The target is a dienelactone hydrolase domain-containing protein from Actinomycetes. Its site spans several helices and loops, where aromatic side chains lie among acidic ones. The binder is a 63-residue minibinder.

Target sequence: MTEIVLFHSVLGVRAGVRDIAARLAASGHTVHVIDLFDGASFDGYEPAFAHVQSLGGDEALITKAAAAVADLPAEVVYAGLSMGAASAVHLAATRPGARGLIGLHGAVSPHWFGVSSWPDTVPVQVHEGEYDPFREPDEIAALGASVRAGGARFEHFVYPDVRGHLFSDASLPNEYDGDAAELMLSRLLEFVK

Starting binder: MTEEDIEEVKRLIREALEADEDKVPDIMLKLLKLARKAPNEEAANALVQYLWRLDRYVRFARR

Modelled complex:
Amino acid sequence: MTEIVLFHSVLGVRAGVRDIAARLAASGHTVHVIDLFDGASFDGYEPAFAHVQSLGGDEALITKAAAAVADLPAEVVYAGLSMGAASAVHLAATRPGARGLIGLHGAVSPHWFGVSSWPDTVPVQVHEGEYDPFREPDEIAALGASVRAGGARFEHFVYPDVRGHLFSDASLPNEYDGDAAELMLSRLLEFVK
Amino acid sequence: MTEEDIEEVKRLIREALEADEDKVPDIMLKLLKLARKAPNEEAANALVQYLWRLDRYVRFARR
Repeated sequence: MTEIVLFHSVLGVRAGVRDIAARLAASGHTVHVIDLFDGASFDGYEPAFAHVQSLGGDEALITKAAAAVADLPAEVVYAGLSMGAASAVHLAATRPGARGLIGLHGAVSPHWFGVSSWPDTVPVQVHEGEYDPFREPDEIAALGASVRAGGARFEHFVYPDVRGHLFSDASLPNEYDGDAAELMLSRLLEFVK
Repeated sequence: MTEEDIEEVKRLIREALEADEDKVPDIMLKLLKLARKAPNEEAANALVQYLWRLDRYVRFARR
């Protein structure tokens, strides 16, 4: 059993987020889905980004995420989808007791949070589609370099021929890839064993 | 997108780079409104992606 904190994408807590949480819970893990949007969700990135700005921008969500986990157990794996991966990186690098980091559909450099030394006790796994239009290769490279220099394990899975960003979310038919989603799930389950 | 729209995008980016943190969200919303004038969804998403990276830079790199 592993305690897992799961942050949603910029589109909110959609079915894809709930599906990941349910699959991890069915394997005997405790999953804390953190809803930074208080129930709001979106079908498109433009209105979702506008919503983020109405809440005070990405920094306000990073702050809200840290507050939301303050009373949770210390020894957790942080996972986040896209936008949510930023909060996951921040907490995995800075909250004592972190057991791992999972970046789903992206991640960011820990340097944005003033982190110069990645903890050697926090392994990292990042997943993204090969042709994901939101890819940030420079951010993933910087994360990987930091994790390896800190002495922790870093895995980066790129899913061939996947063109969608949130390819794990069946409620987004233009982005979803069922085979990639299942492979990603199997890798998540192995990582959190 | 017109030449006037492009110049307004440039002006708003410069404003965001200099603005106090509490003013940044309004500037981003103005930029996003101009992104709606993109010629297709691919271009619109590219602009949203750019705005996301700009927002991160403005809020974190200036600390």

All structures and outcomes here are computed predictions, untested by experiment. Mutations are always in the binder, and each variant is compared with the parent, the best design so far.

What does Glu21Trp/Gln49Leu/Arg53Ile do? Glu21, in helix 2, lies near the target's like-charged Glu59. In helix 3, Gln49 hydrogen-bonds to target Phe134's backbone, and Arg53 forms salt bridges with target Glu136 and Asp138. The variant is predicted to bind far worse, with no reliable pose. Hydrophobic replacements cannot make those polar bonds, which may outweigh any relief of repulsion.

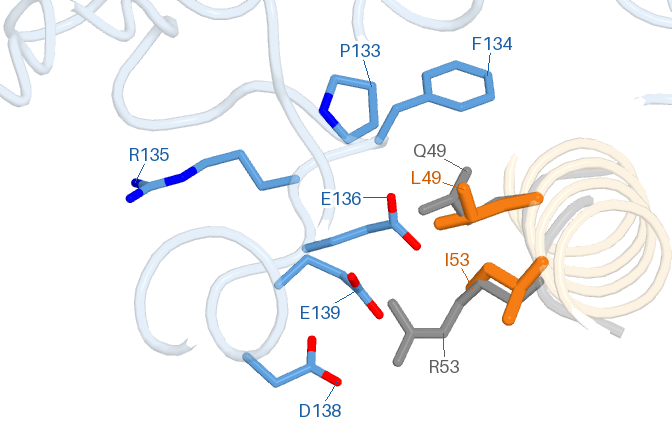
Gln49Leu and Arg53Ile near target Phe134, Glu136 and Asp138, with old side chains gray, new ones orange and target residues blue. In every panel, a dashed line is a polar contact in that particular model; the text follows the consensus of the predictions, so the two can differ.

How does Arg59Asp fare, where the helix 3 arginine hydrogen-bonds to target Gly56's backbone? Predicted binding is much worse, and no placement is convincing. Aspartate cannot donate that bond and probably repels the target's nearby Asp58 and Glu59.

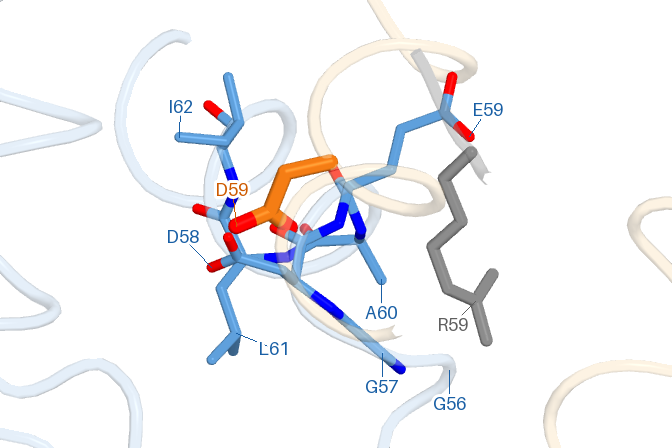
Arg59Asp beside target Gly56, Asp58 and Glu59.

What about Arg36Gly/Trp52Arg/Arg53Lys? Arg36, in helix 2, pairs with target Glu46; Trp52, in helix 3, rests on target Phe49 and Met83; Arg53 bridges its two acids. This variant is expected to bind far worse and lacks a dependable pose. Deleting a salt bridge and putting charge against hydrophobic residues are both plausible costs.

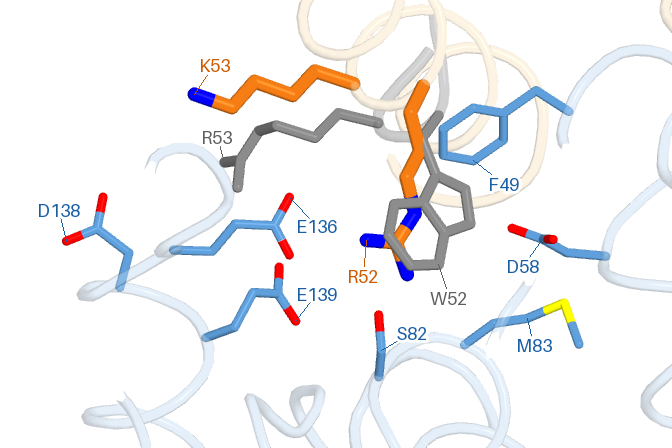
Trp52Arg and Arg53Lys near target Phe49, Met83 and Glu136.

How does Glu21Trp/Pro25Asp/Asp55Ile compare? Glu21 neighbors target Glu59, Pro25 in helix 2 contacts target Gln53 and Gly56, and Asp55 in helix 3 only grazes target residues 49, 53, 57 and 58. The prediction is far worse binding, without a trustworthy pose. The old contacts do not single out a cause.

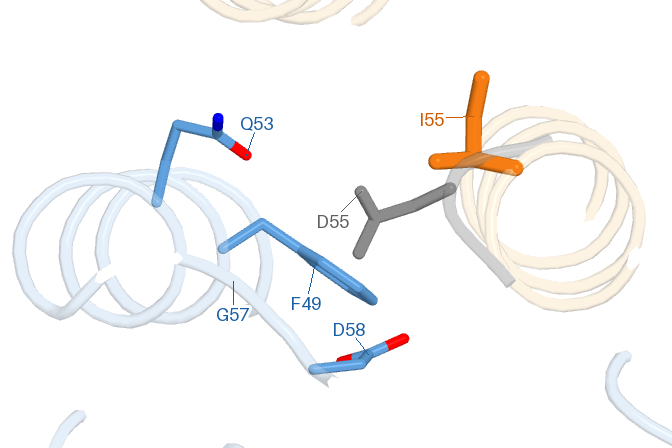
Asp55Ile near target Phe49, Gln53 and Asp58.

What follows from Phe60Leu, where the helix 3 ring lies against target Glu59 and Trp112? Predicted binding is about the same, so the parent stays. Leucine keeps only the Trp112 contact, while binder Trp52 gains target Phe134 and binder Asn45 loses it. A smaller hydrophobic group apparently suffices here.

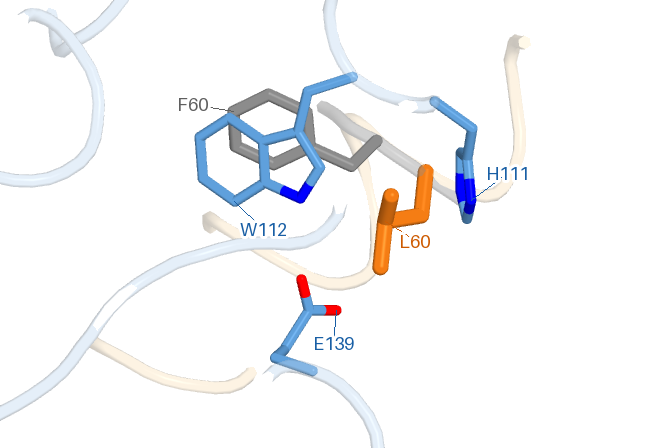
Phe60Leu beside target Trp112.

What happens with Arg36Phe/Asn45Asp/Arg63Gln? Arg36 pairs with target Glu46, Asn45 in helix 3 touches target Phe134, and the terminal Arg63 pairs with target Glu59. The variant is predicted to bind much worse, and its position is uncertain. Removing two positive charges and adding a negative one probably suits this acidic surface poorly.

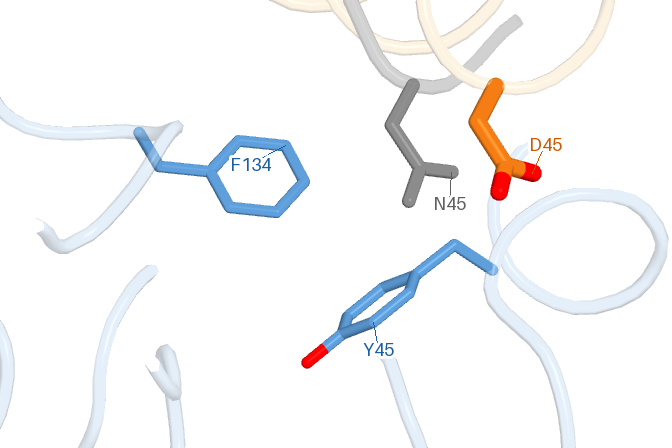
Asn45Asp near target Tyr45 and Phe134.

And Arg56Leu? This helix 3 arginine lies against target Trp112 and forms salt bridges with target Glu136 and Glu139. Modelled binding is worse, with no reliable pose. Leucine offers a hydrophobic surface but no charge, suggesting that the salt bridges matter.

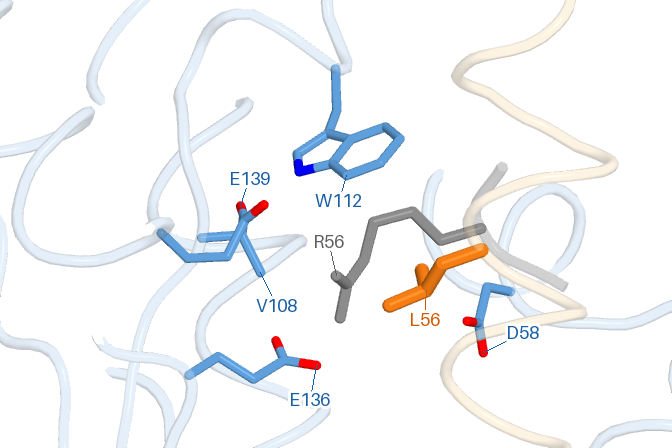
Arg56Leu among target Trp112, Glu136 and Glu139.

What comes of Pro25Ser/Trp52Met/Phe60Tyr? On the target, Pro25 touches Gln53 and Gly56, Trp52 touches Phe49 and Met83, and Phe60 touches Glu59 and Trp112. The variant is predicted to bind far better and becomes the parent.

Ser25 hydrogen-bonds to target Gln53's side chain and backbone. Met52 fits against target Tyr45, Phe49 and Phe134, while Tyr60 contacts target Asp58 and Trp112 and hydrogen-bonds to Glu59's backbone. Binder Arg53 trades its Asp138 salt bridge for bonds to the target's backbone at Pro133 and Arg135. New hydroxyls and a flexible methionine among aromatic rings may all help, but their contributions cannot be separated.

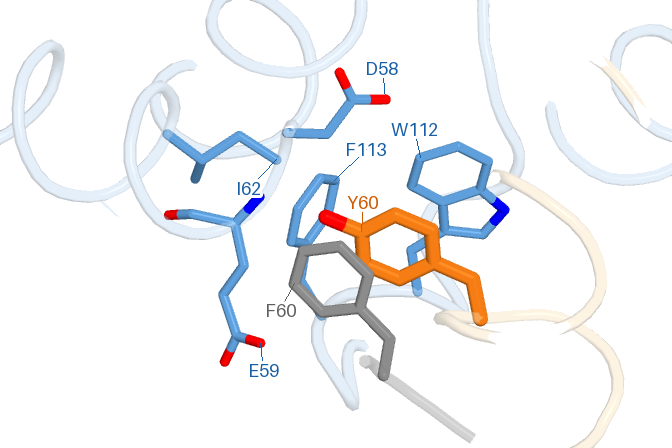
Phe60Tyr near target Asp58, Glu59 and Trp112.

Where does Leu32Met/Met52Trp/Tyr60Phe lead? Leu32, in helix 2, rests on target Phe49 and Ala50, Met52 sits among the three rings, and Tyr60 bonds to target Glu59's backbone. Binding is predicted to be worse. Met32 adds target Glu46, Trp52 trades target Tyr45 for Val10 and Met83, and Phe60 touches more residues but loses the hydrogen bond. Binder Arg53 also loses its Glu136 salt bridge, although Arg56 gains one with target Asp58. Broader packing may not repay the lost polar bonds.

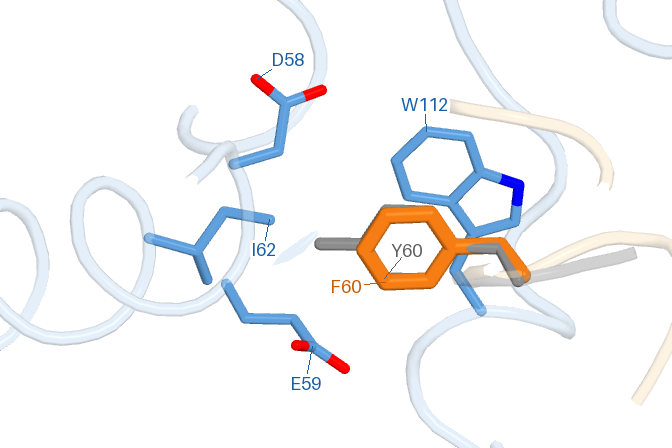
Tyr60Phe near target Glu59, Ile62 and Trp112.

How does Leu32Phe/Arg53Lys/Arg56Lys do? Leu32 contacts target Phe49 and Ala50. Both arginines pair with target Glu136, with Arg53 also bonding to the target's backbone and Arg56 touching its Trp112. Much worse binding is predicted, with no credible pose. Lysine keeps the charge but offers fewer hydrogen bonds, and phenylalanine may crowd position 32.

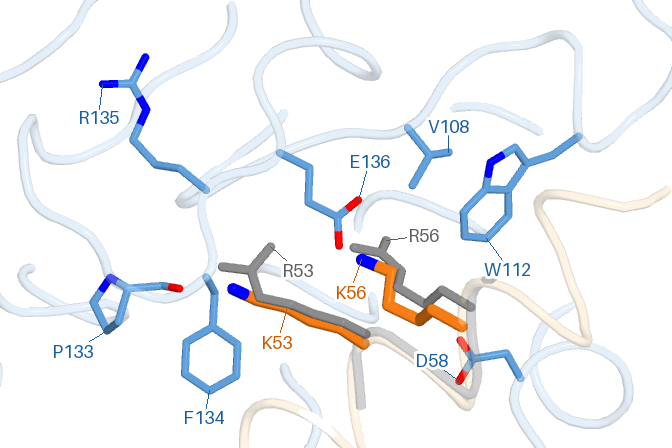
Arg53Lys and Arg56Lys near target Trp112, Pro133 and Glu136.

What is the effect of Leu32Met/Pro39Gly/Ala44Gly? Leu32 meets target Phe49 and Ala50, whereas Pro39 in a loop and Ala44 in helix 3 have no lasting target contacts. The variant is predicted to bind far worse and finds no settled pose. Contacts explain little here; two glycines could loosen the binder's fold.

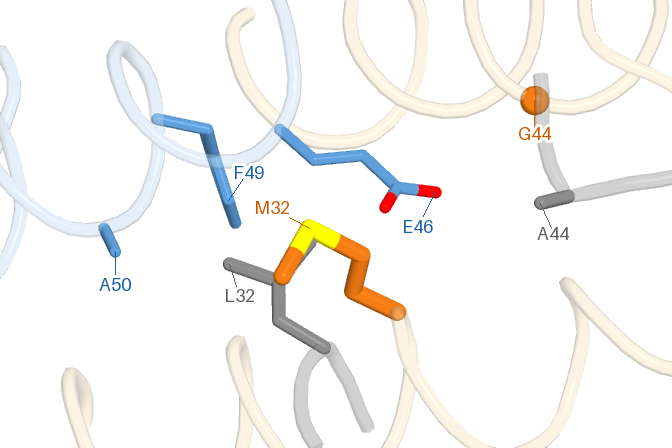
Leu32Met and Ala44Gly, with target Glu46, Phe49 and Ala50.

What does Gln49Ser/Asp55Lys/Arg59Asn bring? In this parent, Gln49 touches target Phe134 and bonds to Pro133's backbone. Asp55 and Arg59 both hydrogen-bond to target Gln53, with Asp55 also close to target Phe49 and Asp58. Predicted binding is far worse, and the placement is unreliable. Lysine might suit Asp58, but these changes probably dismantle the hydrogen bonds.

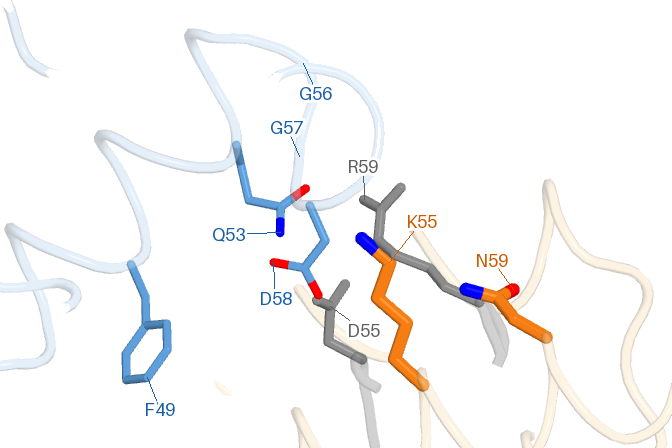
Asp55Lys and Arg59Asn near target Gln53 and Asp58.

What about Val48Ser/Gln49Glu/Arg56Leu? Val48, in helix 3, lies on target Tyr45 and Glu46; Gln49 contacts target Pro133 and Phe134; Arg56 meets target Trp112 and Glu136. The variant is expected to bind much worse. It adopts a different pose, with Ser48 brushing target Glu182, Leu56 brushing target Glu190 and Glu49 making no consistent contact. Arg56Leu is unfavorable alone in the starting design, so it likely contributes.

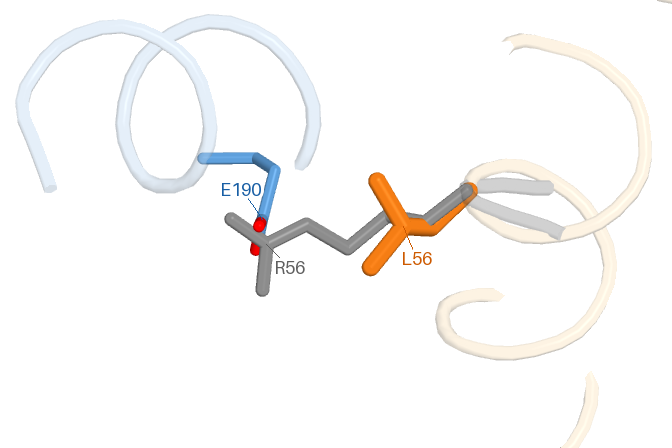
Arg56Leu with target Glu190.

How does Glu21Phe/Leu29Phe/Leu32Val perform? Along helix 2, Glu21 neighbors target Glu59, Leu29 contacts target Ala50 and Gln53, and Leu32 contacts target Phe49 and Ala50. Modelled binding is far worse, with no dependable pose. Enlarging one leucine and shortening the other may spoil the fit against the target's helix.

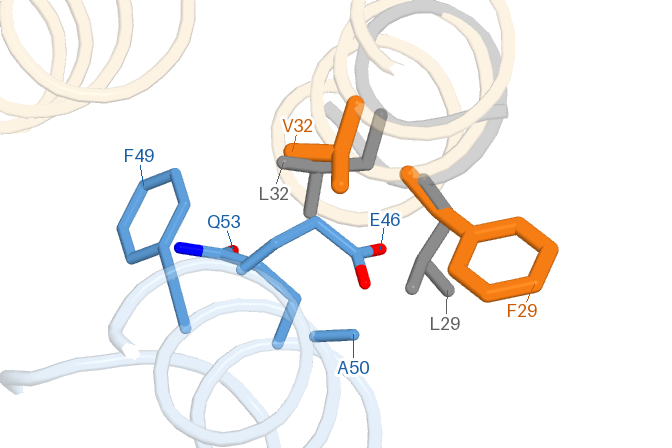
Leu29Phe and Leu32Val facing target Phe49, Ala50 and Gln53.

What does Met28Ile do, where the helix 2 methionine touches target Gln53? It is predicted to bind far better and becomes the parent. Ile28 keeps Gln53 and adds target Phe49. Binder Leu51 also gains Phe49, Leu32 gains target Glu46 and Asn45 regains target Phe134, although Arg53 and Tyr60 lose their bonds to the target's backbone. The branched, less flexible side chain probably tightens the packing around Phe49.

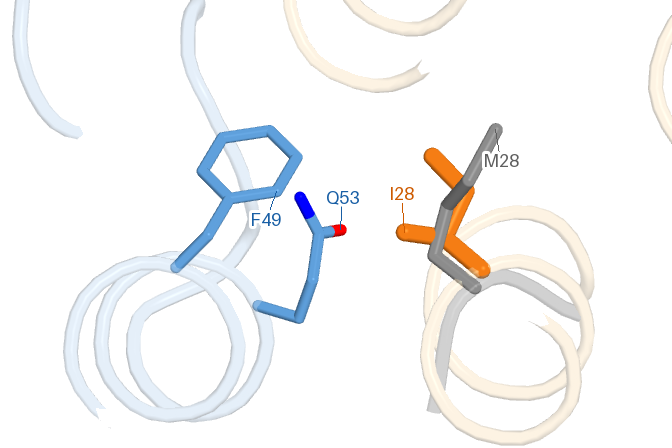
Met28Ile against target Phe49 and Gln53.

What results from Leu32Phe/Asp55Phe/Tyr60Phe? Leu32 contacts target Glu46, Phe49 and Ala50; Asp55 hydrogen-bonds to target Gln53 and Asp58's backbone; Tyr60 rests on target Glu59, Trp112 and Phe113. The prediction is far worse binding, without a convincing pose. Phenylalanine cannot make Asp55's bonds, and two added rings may overcrowd the area around target Phe49.

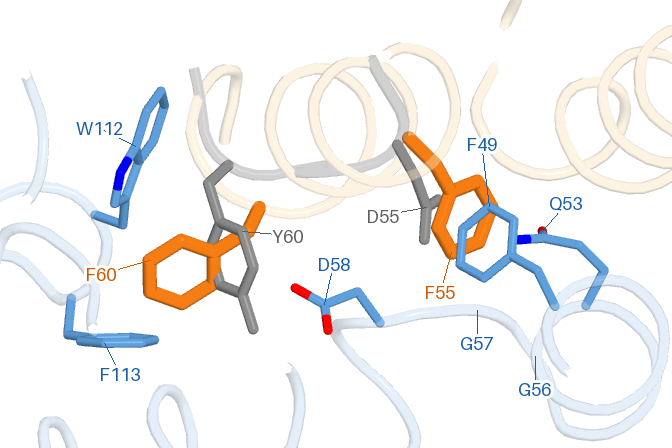
Asp55Phe and Tyr60Phe near target Gln53, Asp58 and Trp112.

The best design carries Pro25Ser/Met28Ile/Trp52Met/Phe60Tyr. It has a confidently modelled interface and is predicted to bind far better than the start.

Final binder: MTEEDIEEVKRLIREALEADEDKVSDIILKLLKLARKAPNEEAANALVQYLMRLDRYVRYARR

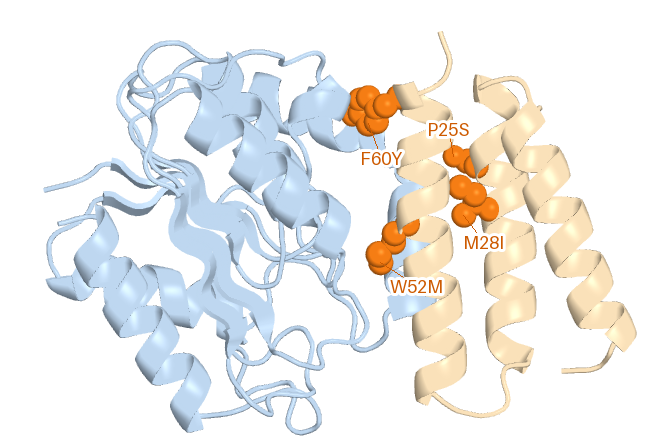
The final complex, with the target pale blue, the binder pale orange and the changed side chains as orange spheres.

For this target, the predictions favor medium-sized hydrophobic side chains around its Phe49 and Ala50, supplied by binder Ile28, Leu29, Leu32, Leu51 and Met52, with Val48 covering target Tyr45. Isoleucine at 28 has the clearest individual support. They favor hydrogen-bonding partners for target Gln53 at binder positions 25, 55 and 59, and a hydrophobic group at 60 against target Trp112, with tyrosine in the best design.

Arginines at binder positions 36, 53 and 56 complement target Glu46, Glu136, Asp138 and Glu139. The predictions argue most directly against an acid at 59 or leucine at 56. More tentatively, because these mutations come in groups, they discourage lysine in place of the arginines, bulky rings at 29, 32 or 55, and added glycines.